Student: The target is Holliday junction resolvase: MSSRKGYRSELEAVHEYEKRGWTVYKPQKTSKFGTQDIFGMFDLIALSPDGSEIHFVQVKSNSTHGFLKKLKDWREKHKVKKVEWRLMVRLDARKHETKWRIYR

The starting minibinder is: MSDTLKLLREIALAIIAVIFKRFKKQGRKKADVEVKVTPNPKTRKLTLEFRGKNPDGSEKVFRRYEFPAPPS

Predicted complex (target, then binder):
């Protein structure tokens, strides 16, 4: 119920990537106890059109919801070439386009 | 297994998942693609290859990713 706004933000993030030719995979959250791995921590996995870059993306609405600290700690421990760990925050965009704040 | 090897394994699984989604959009079946994971101790790299067959039956590598091996 309360996650429907977040689901819409995830779909909009998928749309943003797909418009640019990226392929996006949304991991399915299938377990209540298995949320601490990459598939539990990130909502989207996006592969660039030429396959040279991959983004792991958490999507939030309106604010970082405390994820920015978690992401910062994660990036310090997990530096991998050509991999970007990203937080995308969907801001209230009531006009013609969705507005994003991107932390990388 | 070290924490860094766990990370590289999870990254490889993520790449496999997203590439197979791209293949599905292209009409390629999962059964037609072999995934080969090869460590190289001399270069300290982990190589991920997606292999298939050309129409004439010969082998081809249509995607290759290389990851630096984690520091020991």
């Amino acid at each position: 119920m309360s996650s429907r706004k977040g689901y819409r933000s995830e779909l909009e993030a998928v749309h943003e990537y797909e418009k640019r030719g990226w392929t996006v995979y949304k991991p399915q959250k299938t377990s209540k106890f298995g949320t601490q791995d990459i598939f539990g921590m990130f909502d989207l996995i996006a592969l660039s059109p030429d396959g040279s870059e991959i983004h792991f993306v958490q999507v939030k609405s309106n604010s970082t919801h405390g994820f920015l600290k978690k992401l910062k700690d994660w990036r310090e421990k997990h530096k991998v070439k050509k991999v970007e760990w990203r937080l995308m925050v969907r801001l209230d965009a009531r006009k013609h386009e969705t507005k994003w704040r991107i932390y990388r | 297994m070290s924490d860094t090897l766990k990370l590289l394994r999870e990254i490889a699984l993520a790449i496999i998942a997203v590439i197979f989604k791209r293949f599905k959009k292209q009409g390629r079946k999962k059964a037609d693609v072999e995934v080969k994971v090869t460590p190289n101790p001399k270069t300290r790299k982990l190589t991920l290859e997606f292999r298939g067959k050309n129409p004439d039956g010969s082998e081809k590598v249509f995607r290759r990713y290389e990851f630096p091996a984690p520091p020991s």

Tutor: All structures and binding outcomes here are computational estimates, and none has been measured.

Student: Is predicted binding preserved, improved or reduced following the binder swaps p.Ala14Glu and p.Arg22Tyr?

Tutor: Reduced, with no reliable binding mode. In the binder's first helix, Ala14 sits against target Phe39, Ile45 and Phe56, while Arg22 hydrogen-bonds to target Thr23 and the backbone of Leu47, Ser48 and Pro49. Burying a charge at 14 is a plausible cause, though the swaps are not separated. The starting design remains the template, the best so far, on which each round builds.

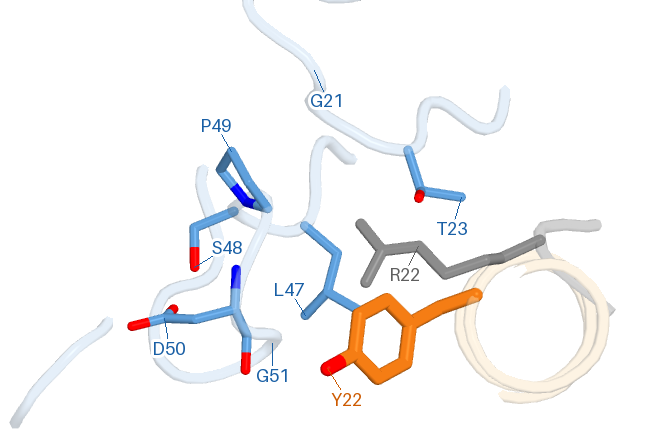
Binder p.Arg22Tyr near target Thr23, Leu47 and Pro49, with the old side chain gray, the new one orange and target residues blue. In every panel, a dashed line is a polar contact in that particular model; only those that persist from model to model count as bonds in the text.

Student: Is the variant with p.Ala17Lys and p.Thr43Glu predicted to bind more strongly?

Tutor: Yes, it appears to, and it becomes the template. Lys17, like the alanine, touches target Tyr25, and its longer chain may cover that ring better. Loop position 43 has no lasting target contact either way. Binder Glu10 also loses its closeness to target Asp37, possibly easing charge repulsion. Neither swap can take sole credit.

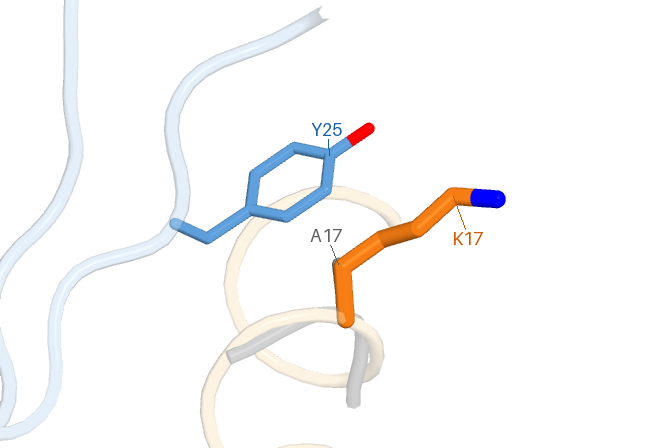
Binder p.Ala17Lys beside target Tyr25.

Student: Rate p.Ile15Val with p.Val18Ala as positive, negative or null for predicted affinity.

Tutor: Strongly negative, most likely, and no dependable complex emerges. Binder Ile15 rests on target Ile54 and Phe56, and Val18 nestles among target Thr23, Val24, Tyr25, Ile45 and Leu47. Both swaps remove carbon, but alanine at 18 may leave the more serious gap, given how many neighbours the valine touches.

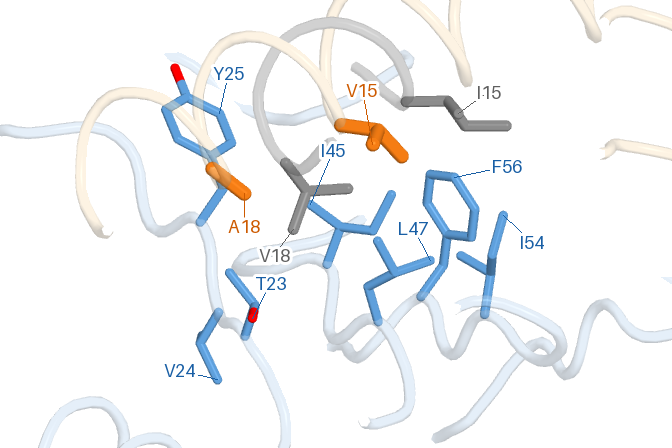
Binder p.Val18Ala and p.Ile15Val with target Thr23, Tyr25, Ile45, Leu47, Ile54 and Phe56.

Student: Is the variant with p.Ile11Asp and p.Lys17Leu expected to keep, gain or lose binding?

Tutor: Likely to lose a great deal, with its placement left uncertain. Binder Ile11 lies against target Phe39 and Trp85, aromatic rings that cannot readily compensate for a buried carboxylate. That makes Asp11 the likelier culprit, although the residue facing target Tyr25 changes too.

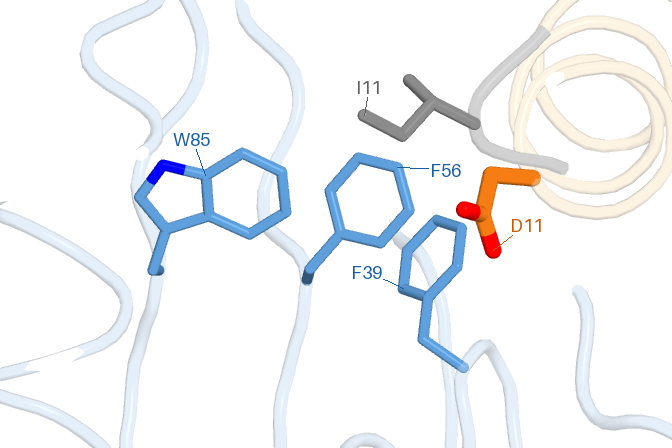
Binder p.Ile11Asp, overlaid on the template's pose, near target Phe39, Phe56 and Trp85.

Student: Is modelled binding preserved, improved or reduced following p.Tyr65Phe and p.Glu66Ala?

Tutor: Preserved, so the template stays. In the binder's third strand, Phe65 keeps the tyrosine's contact with target Ile54 but lacks the hydroxyl that bonded to the backbone of target Gly51. Position 66 only grazes target Val80, before and after. That hydrogen bond seems dispensable.

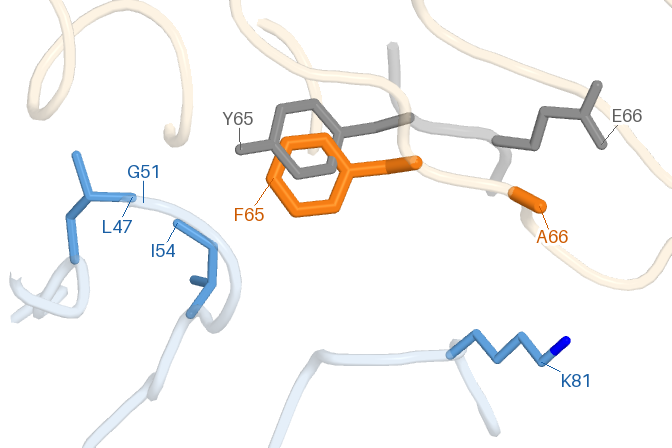
Binder p.Tyr65Phe and p.Glu66Ala with target Leu47, Gly51, Ile54 and Lys81.

Student: Are p.Lys17Ile and p.Lys21Asn together predicted to strengthen binding?

Tutor: No, it appears far weaker, and the binder finds no convincing position. Binder Lys21 lies along target Thr23 and Val24 and hydrogen-bonds to the Val24 backbone, which asparagine may be too short to reach. Isoleucine, branched near its backbone, may also fit target Tyr25 less well than flexible lysine.

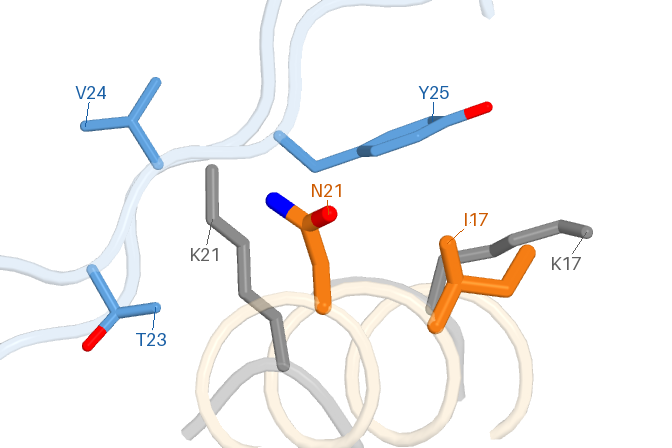
Binder p.Lys21Asn and p.Lys17Ile beside target Thr23, Val24 and Tyr25.

Student: How would you rate p.Val18Arg with p.Arg63Asn for predicted affinity?

Tutor: Strongly negative, most likely, without a trustworthy pose. Arginine brings length and charge into the snug, largely hydrophobic site of binder Val18. The second swap removes binder Arg63, which hydrogen-bonds to the backbone of target Asp50 and touches Gly51. Either could contribute.

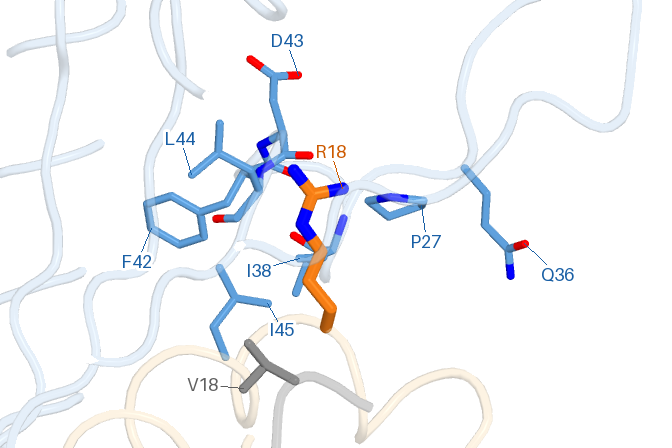
Binder p.Val18Arg, overlaid on the template's pose, with target Ile38, Phe42, Asp43 and Ile45.

Student: Should I expect p.Glu10Leu with p.Val18Arg to keep, gain or lose binding?

Tutor: Likely to lose heavily, again with no credible complex. Binder Glu10 leans on target Phe39, which leucine might seem to suit. Arg18 is common to this round and the previous one, so it is the stronger suspect, and the effect of Leu10 stays unclear.

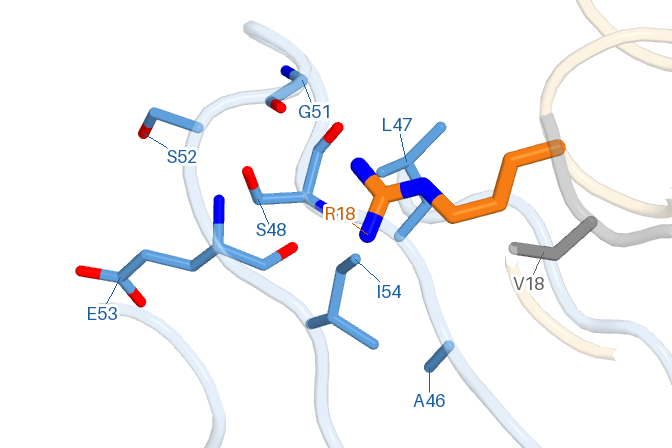
Binder p.Val18Arg, overlaid on the template's pose, with target Leu47, Ser48, Glu53 and Ile54.

Student: Is predicted binding preserved, improved or reduced following p.Glu10Ile and p.Lys25Arg?

Tutor: Greatly reduced, and the binding mode becomes uncertain. Binder Lys25 has no stable target contact in the template, and arginine keeps its charge. Suspicion therefore falls on replacing Glu10 beside target Phe39, though the contacts do not explain why isoleucine would be so costly.

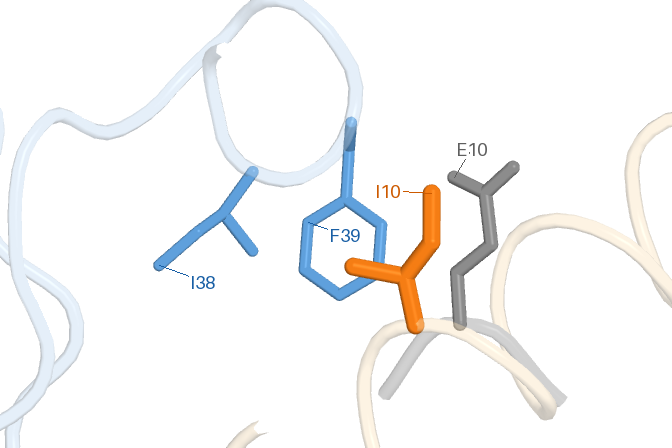
Binder p.Glu10Ile, overlaid on the template's pose, beside target Ile38 and Phe39.

Student: Is the variant with p.Glu10Phe and p.Arg22Lys predicted to bind more strongly?

Tutor: No, it appears to bind far more weakly, with no settled pose. Lysine keeps the charge of binder Arg22 but lacks its forked guanidinium, suited to bonding with target Thr23 and the backbone from Leu47 to Pro49. Yet every hydrophobic replacement of binder Glu10 has accompanied a large predicted loss, so Phe10 could be responsible.

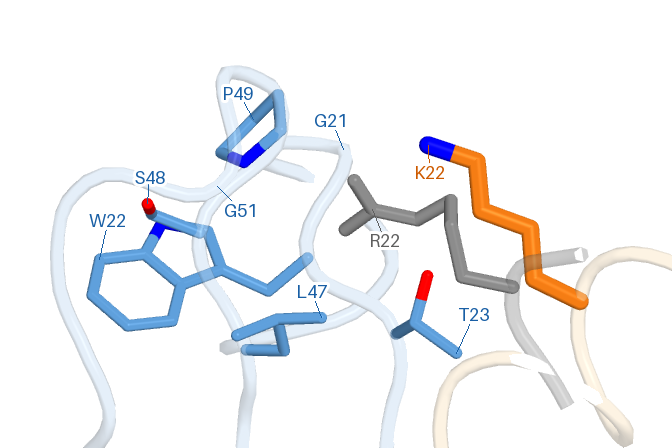
Binder p.Arg22Lys near target Thr23, Leu47, Ser48 and Pro49.

Student: Rate p.Ile11Val with p.Ala14Leu as positive, negative or null for modelled affinity.

Tutor: Strongly negative, most likely, and the binder cannot be placed reliably. Binder Ala14 sits right against target Phe56, where leucine may be too bulky to let the helix lie close. Valine at 11 also offers less surface to target Phe39 and Trp85. Staying hydrophobic seems insufficient when the shapes change.

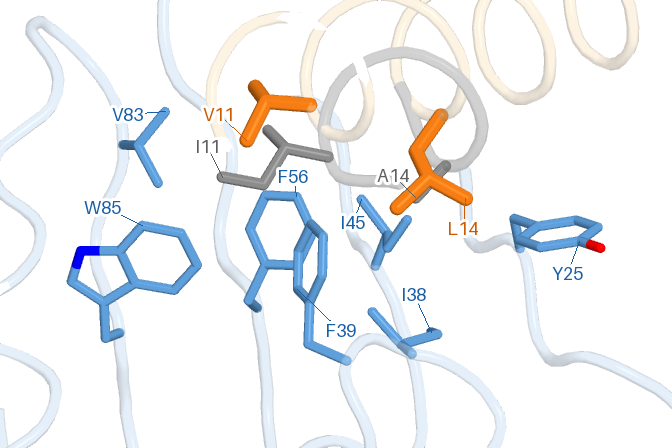
Binder p.Ala14Leu and p.Ile11Val with target Phe39, Ile45, Phe56 and Trp85.

Student: Is the variant with p.Phe67Asn and p.Ala69Val expected to keep, gain or lose binding?

Tutor: Likely to lose binding. In the binder's third strand, Phe67 touches target Val80, whereas Asn67 holds no lasting contact. Val69 newly reaches target Lys81 and Lys82, but that apparently does not make up for losing the hydrophobic ring.

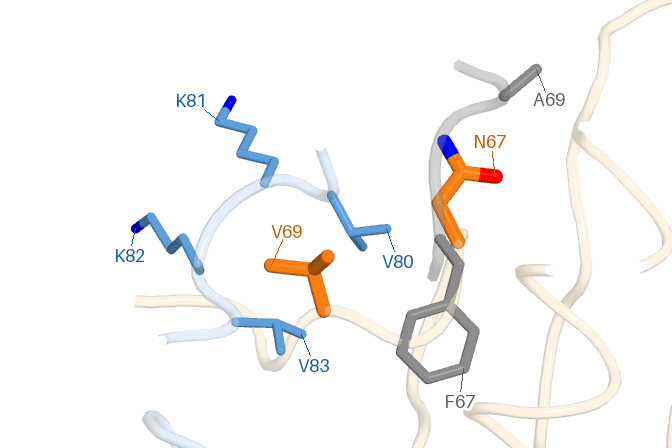
Binder p.Ala69Val and p.Phe67Asn near target Val80, Lys81, Lys82 and Val83, with the old binder overlaid on the new pose.

Student: Is computed binding preserved, improved or reduced following p.Lys17Leu and p.Val18Ile?

Tutor: Reduced. Leu17 still meets target Tyr25. Ile18 keeps most of the valine's neighbours, trading target Val24 for Ala46, while binder Ile11 loses target Phe39 and gains Val80 and Val83. The extra carbon may nudge the helix, though Leu17 could contribute. Since a pose survives with Leu17, the earlier collapse points further toward Asp11.

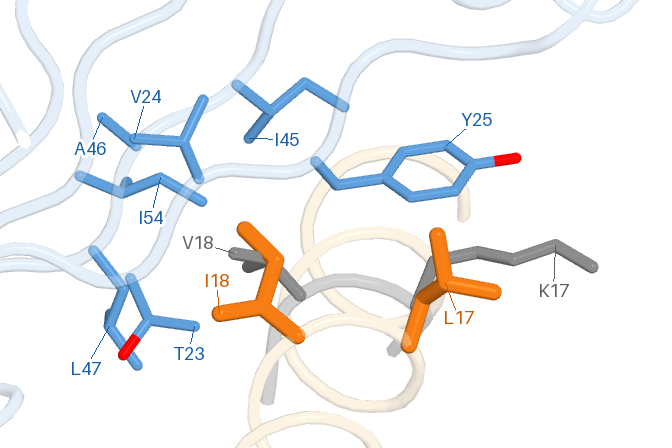
Binder p.Val18Ile and p.Lys17Leu with target Val24, Tyr25, Ile45, Ala46 and Leu47.

Student: Are p.Ile11Arg and p.Lys17Gln together predicted to give stronger binding?

Tutor: No, it appears much weaker, with no clear docking position. Binder position 11, against target Phe39 and Trp85, has now fared badly with either charge, suggesting that it needs a nonpolar side chain. The effect of Gln17 beside target Tyr25 cannot be separated out.

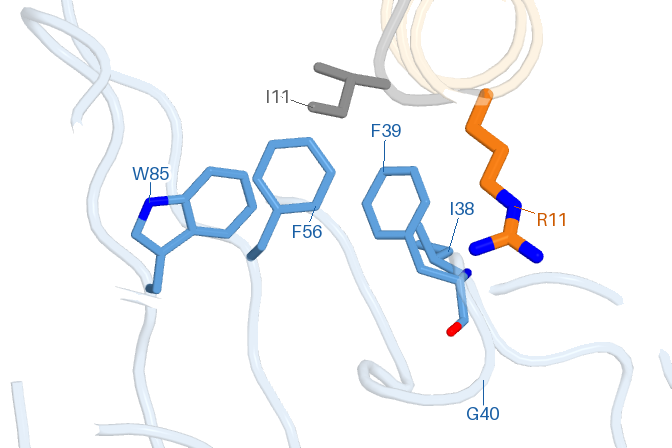
Binder p.Ile11Arg, overlaid on the template's pose, near target Phe39, Phe56 and Trp85.

Student: For predicted affinity, is p.Ala14Arg with p.Pro70Phe positive, negative or null?

Tutor: Strongly negative, most likely, and no reliable complex forms. Binder Pro70, in a loop, only brushes target Lys77, whereas Ala14 faces target Phe56 closely. Glutamate, leucine and arginine at 14 differ in charge but all outsize alanine, so crowding is the simplest inference.

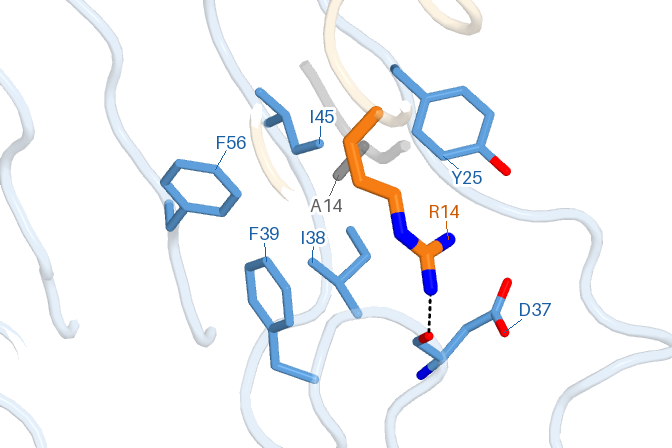
Binder p.Ala14Arg with target Tyr25, Phe39, Ile45 and Phe56.

Student: Is the variant with p.Leu7Phe and p.Pro70Glu expected to keep, gain or lose binding?

Tutor: Likely to gain a great deal, and it becomes the template. Binder Leu7 touches target Phe39 and Trp74, while Phe7 meets Trp74, His78 and Trp85, an aromatic cluster that plausibly suits a broad ring. Glu70 settles against target Lys79, where its negative charge may help. Binder Leu8 and Ile11 also gain target Val80. The gain belongs to the pair of swaps.

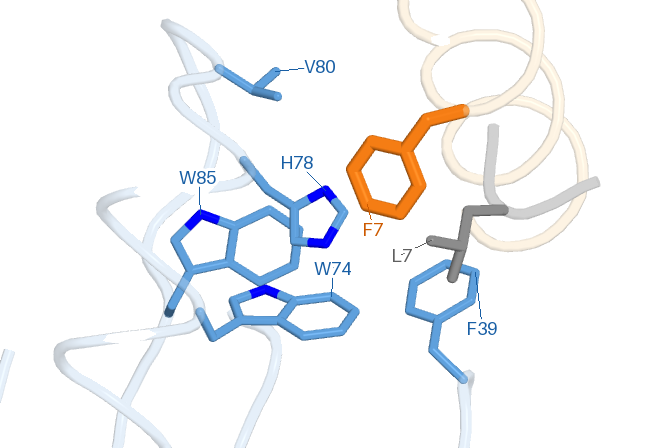
Binder p.Leu7Phe among target Phe39, Trp74, His78, Val80 and Trp85.

Student: Is predicted binding preserved, improved or reduced following p.Ile15Val and p.Pro68Thr?

Tutor: Improved, and both swaps enter the template. Val15 keeps target Ile54 but gives up Phe56. Binder Pro68 simply rests against target Lys81, whereas Thr68 forms a backbone-to-backbone hydrogen bond with it. Threonine has the backbone NH that proline lacks, which may explain the gain. Val15 is tolerated here, which points to Ala18 in their earlier pairing.

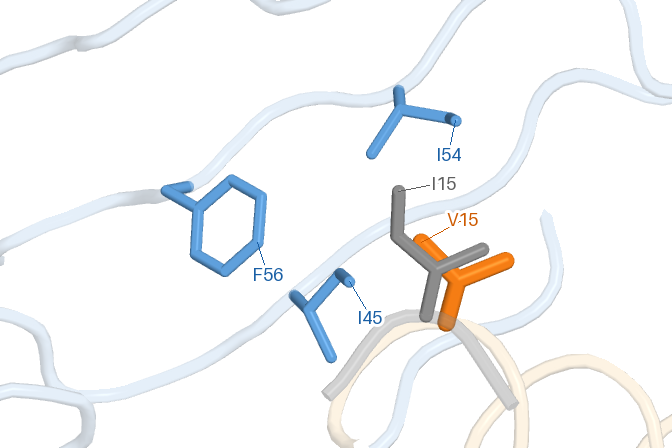
Binder p.Ile15Val near target Ile45, Ile54 and Phe56.

Student: Is the variant with p.Arg22Tyr and p.Gln26Arg predicted to bind more strongly?

Tutor: No, it appears comparable, and the template stays. Tyr22 still lies against target Thr23 and Leu47 and bonds to the Pro49 backbone, but loses the arginine's other hydrogen bonds. Arg26 just grazes target Pro49, where glutamine had no firm contact. Arginine at 22 thus seems replaceable here, supporting Glu14 as the problem in the first round.

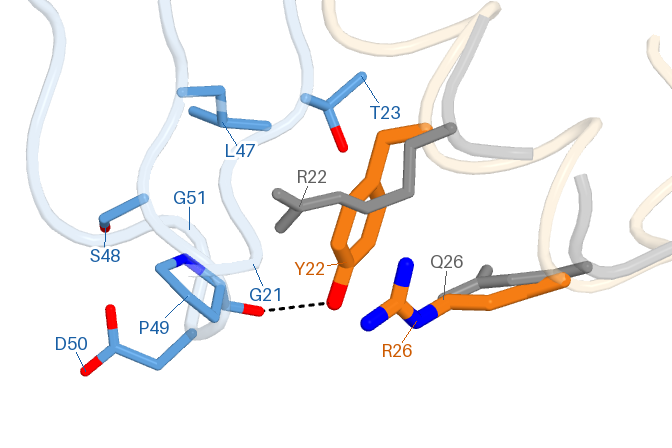
Binder p.Arg22Tyr and p.Gln26Arg near target Thr23, Leu47 and Pro49.

Student: Rate p.Lys25Arg with p.Glu66Gln as positive, negative or null for predicted affinity.

Tutor: Null, most likely, so neither is kept. Both sit at the rim: binder position 25 brushes target Glu18 either way, and position 66 brushes target Lys81, with glutamine also nearing Lys82. Tolerance of Arg25 here further implicates Ile10 in their earlier pairing.

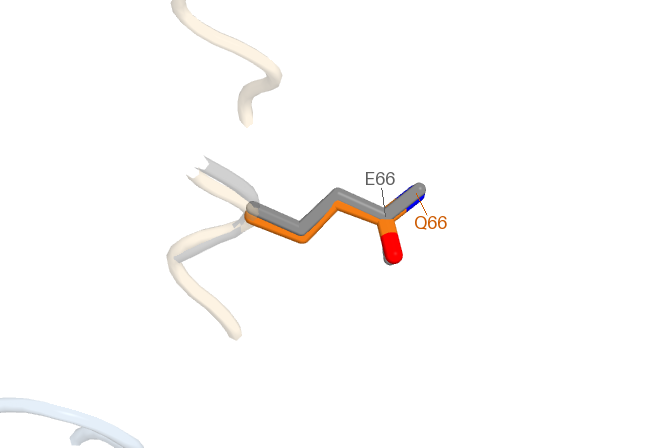
Binder p.Glu66Gln, with no target residue close enough to be drawn.

Student: Which design is best overall?

Tutor: The one carrying p.Leu7Phe, p.Ile15Val, p.Ala17Lys, p.Thr43Glu, p.Pro68Thr and p.Pro70Glu. It has a confidently modelled interface and is predicted to bind far better than the start.

Its sequence is: MSDTLKFLREIALAVIKVIFKRFKKQGRKKADVEVKVTPNPKERKLTLEFRGKNPDGSEKVFRRYEFTAEPS

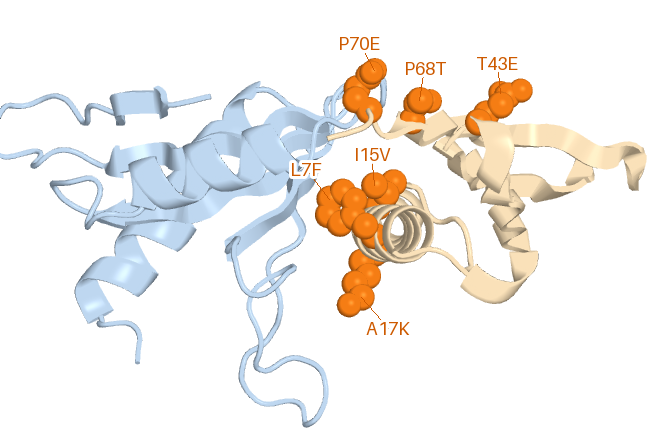
The whole final complex, with the target pale blue, the binder pale orange and side chains that differ from the start as orange spheres.

Student: What does this target want from a binder?

Tutor: The predictions favor a helix with closely fitted hydrophobic side chains: Phe7 in the target's Trp74, His78 and Trp85 cluster, Ile11 against target Phe39 and Trp85, a small Ala14 over target Phe56, Val15 on target Ile54, and Val18 among target Tyr25, Ile45 and Leu47. Long polar residues flank them, with binder Glu10 by target Phe39, Lys17 on target Tyr25, Lys21 reaching the target's Val24 backbone, and Arg22, or comparably tyrosine, at the target's Pro49 loop.

Alongside the helix, they favor a hydrophobic ring at binder position 67 against target Val80, and Thr68 and Glu70 making backbone hydrogen bonds with target Lys81 and Lys79. They disfavor charge at binder positions 11 and 18, anything larger than alanine at 14, resizing Val18, and hydrophobic replacements for Glu10. Because the swaps come in pairs, each single-position preference remains an inference.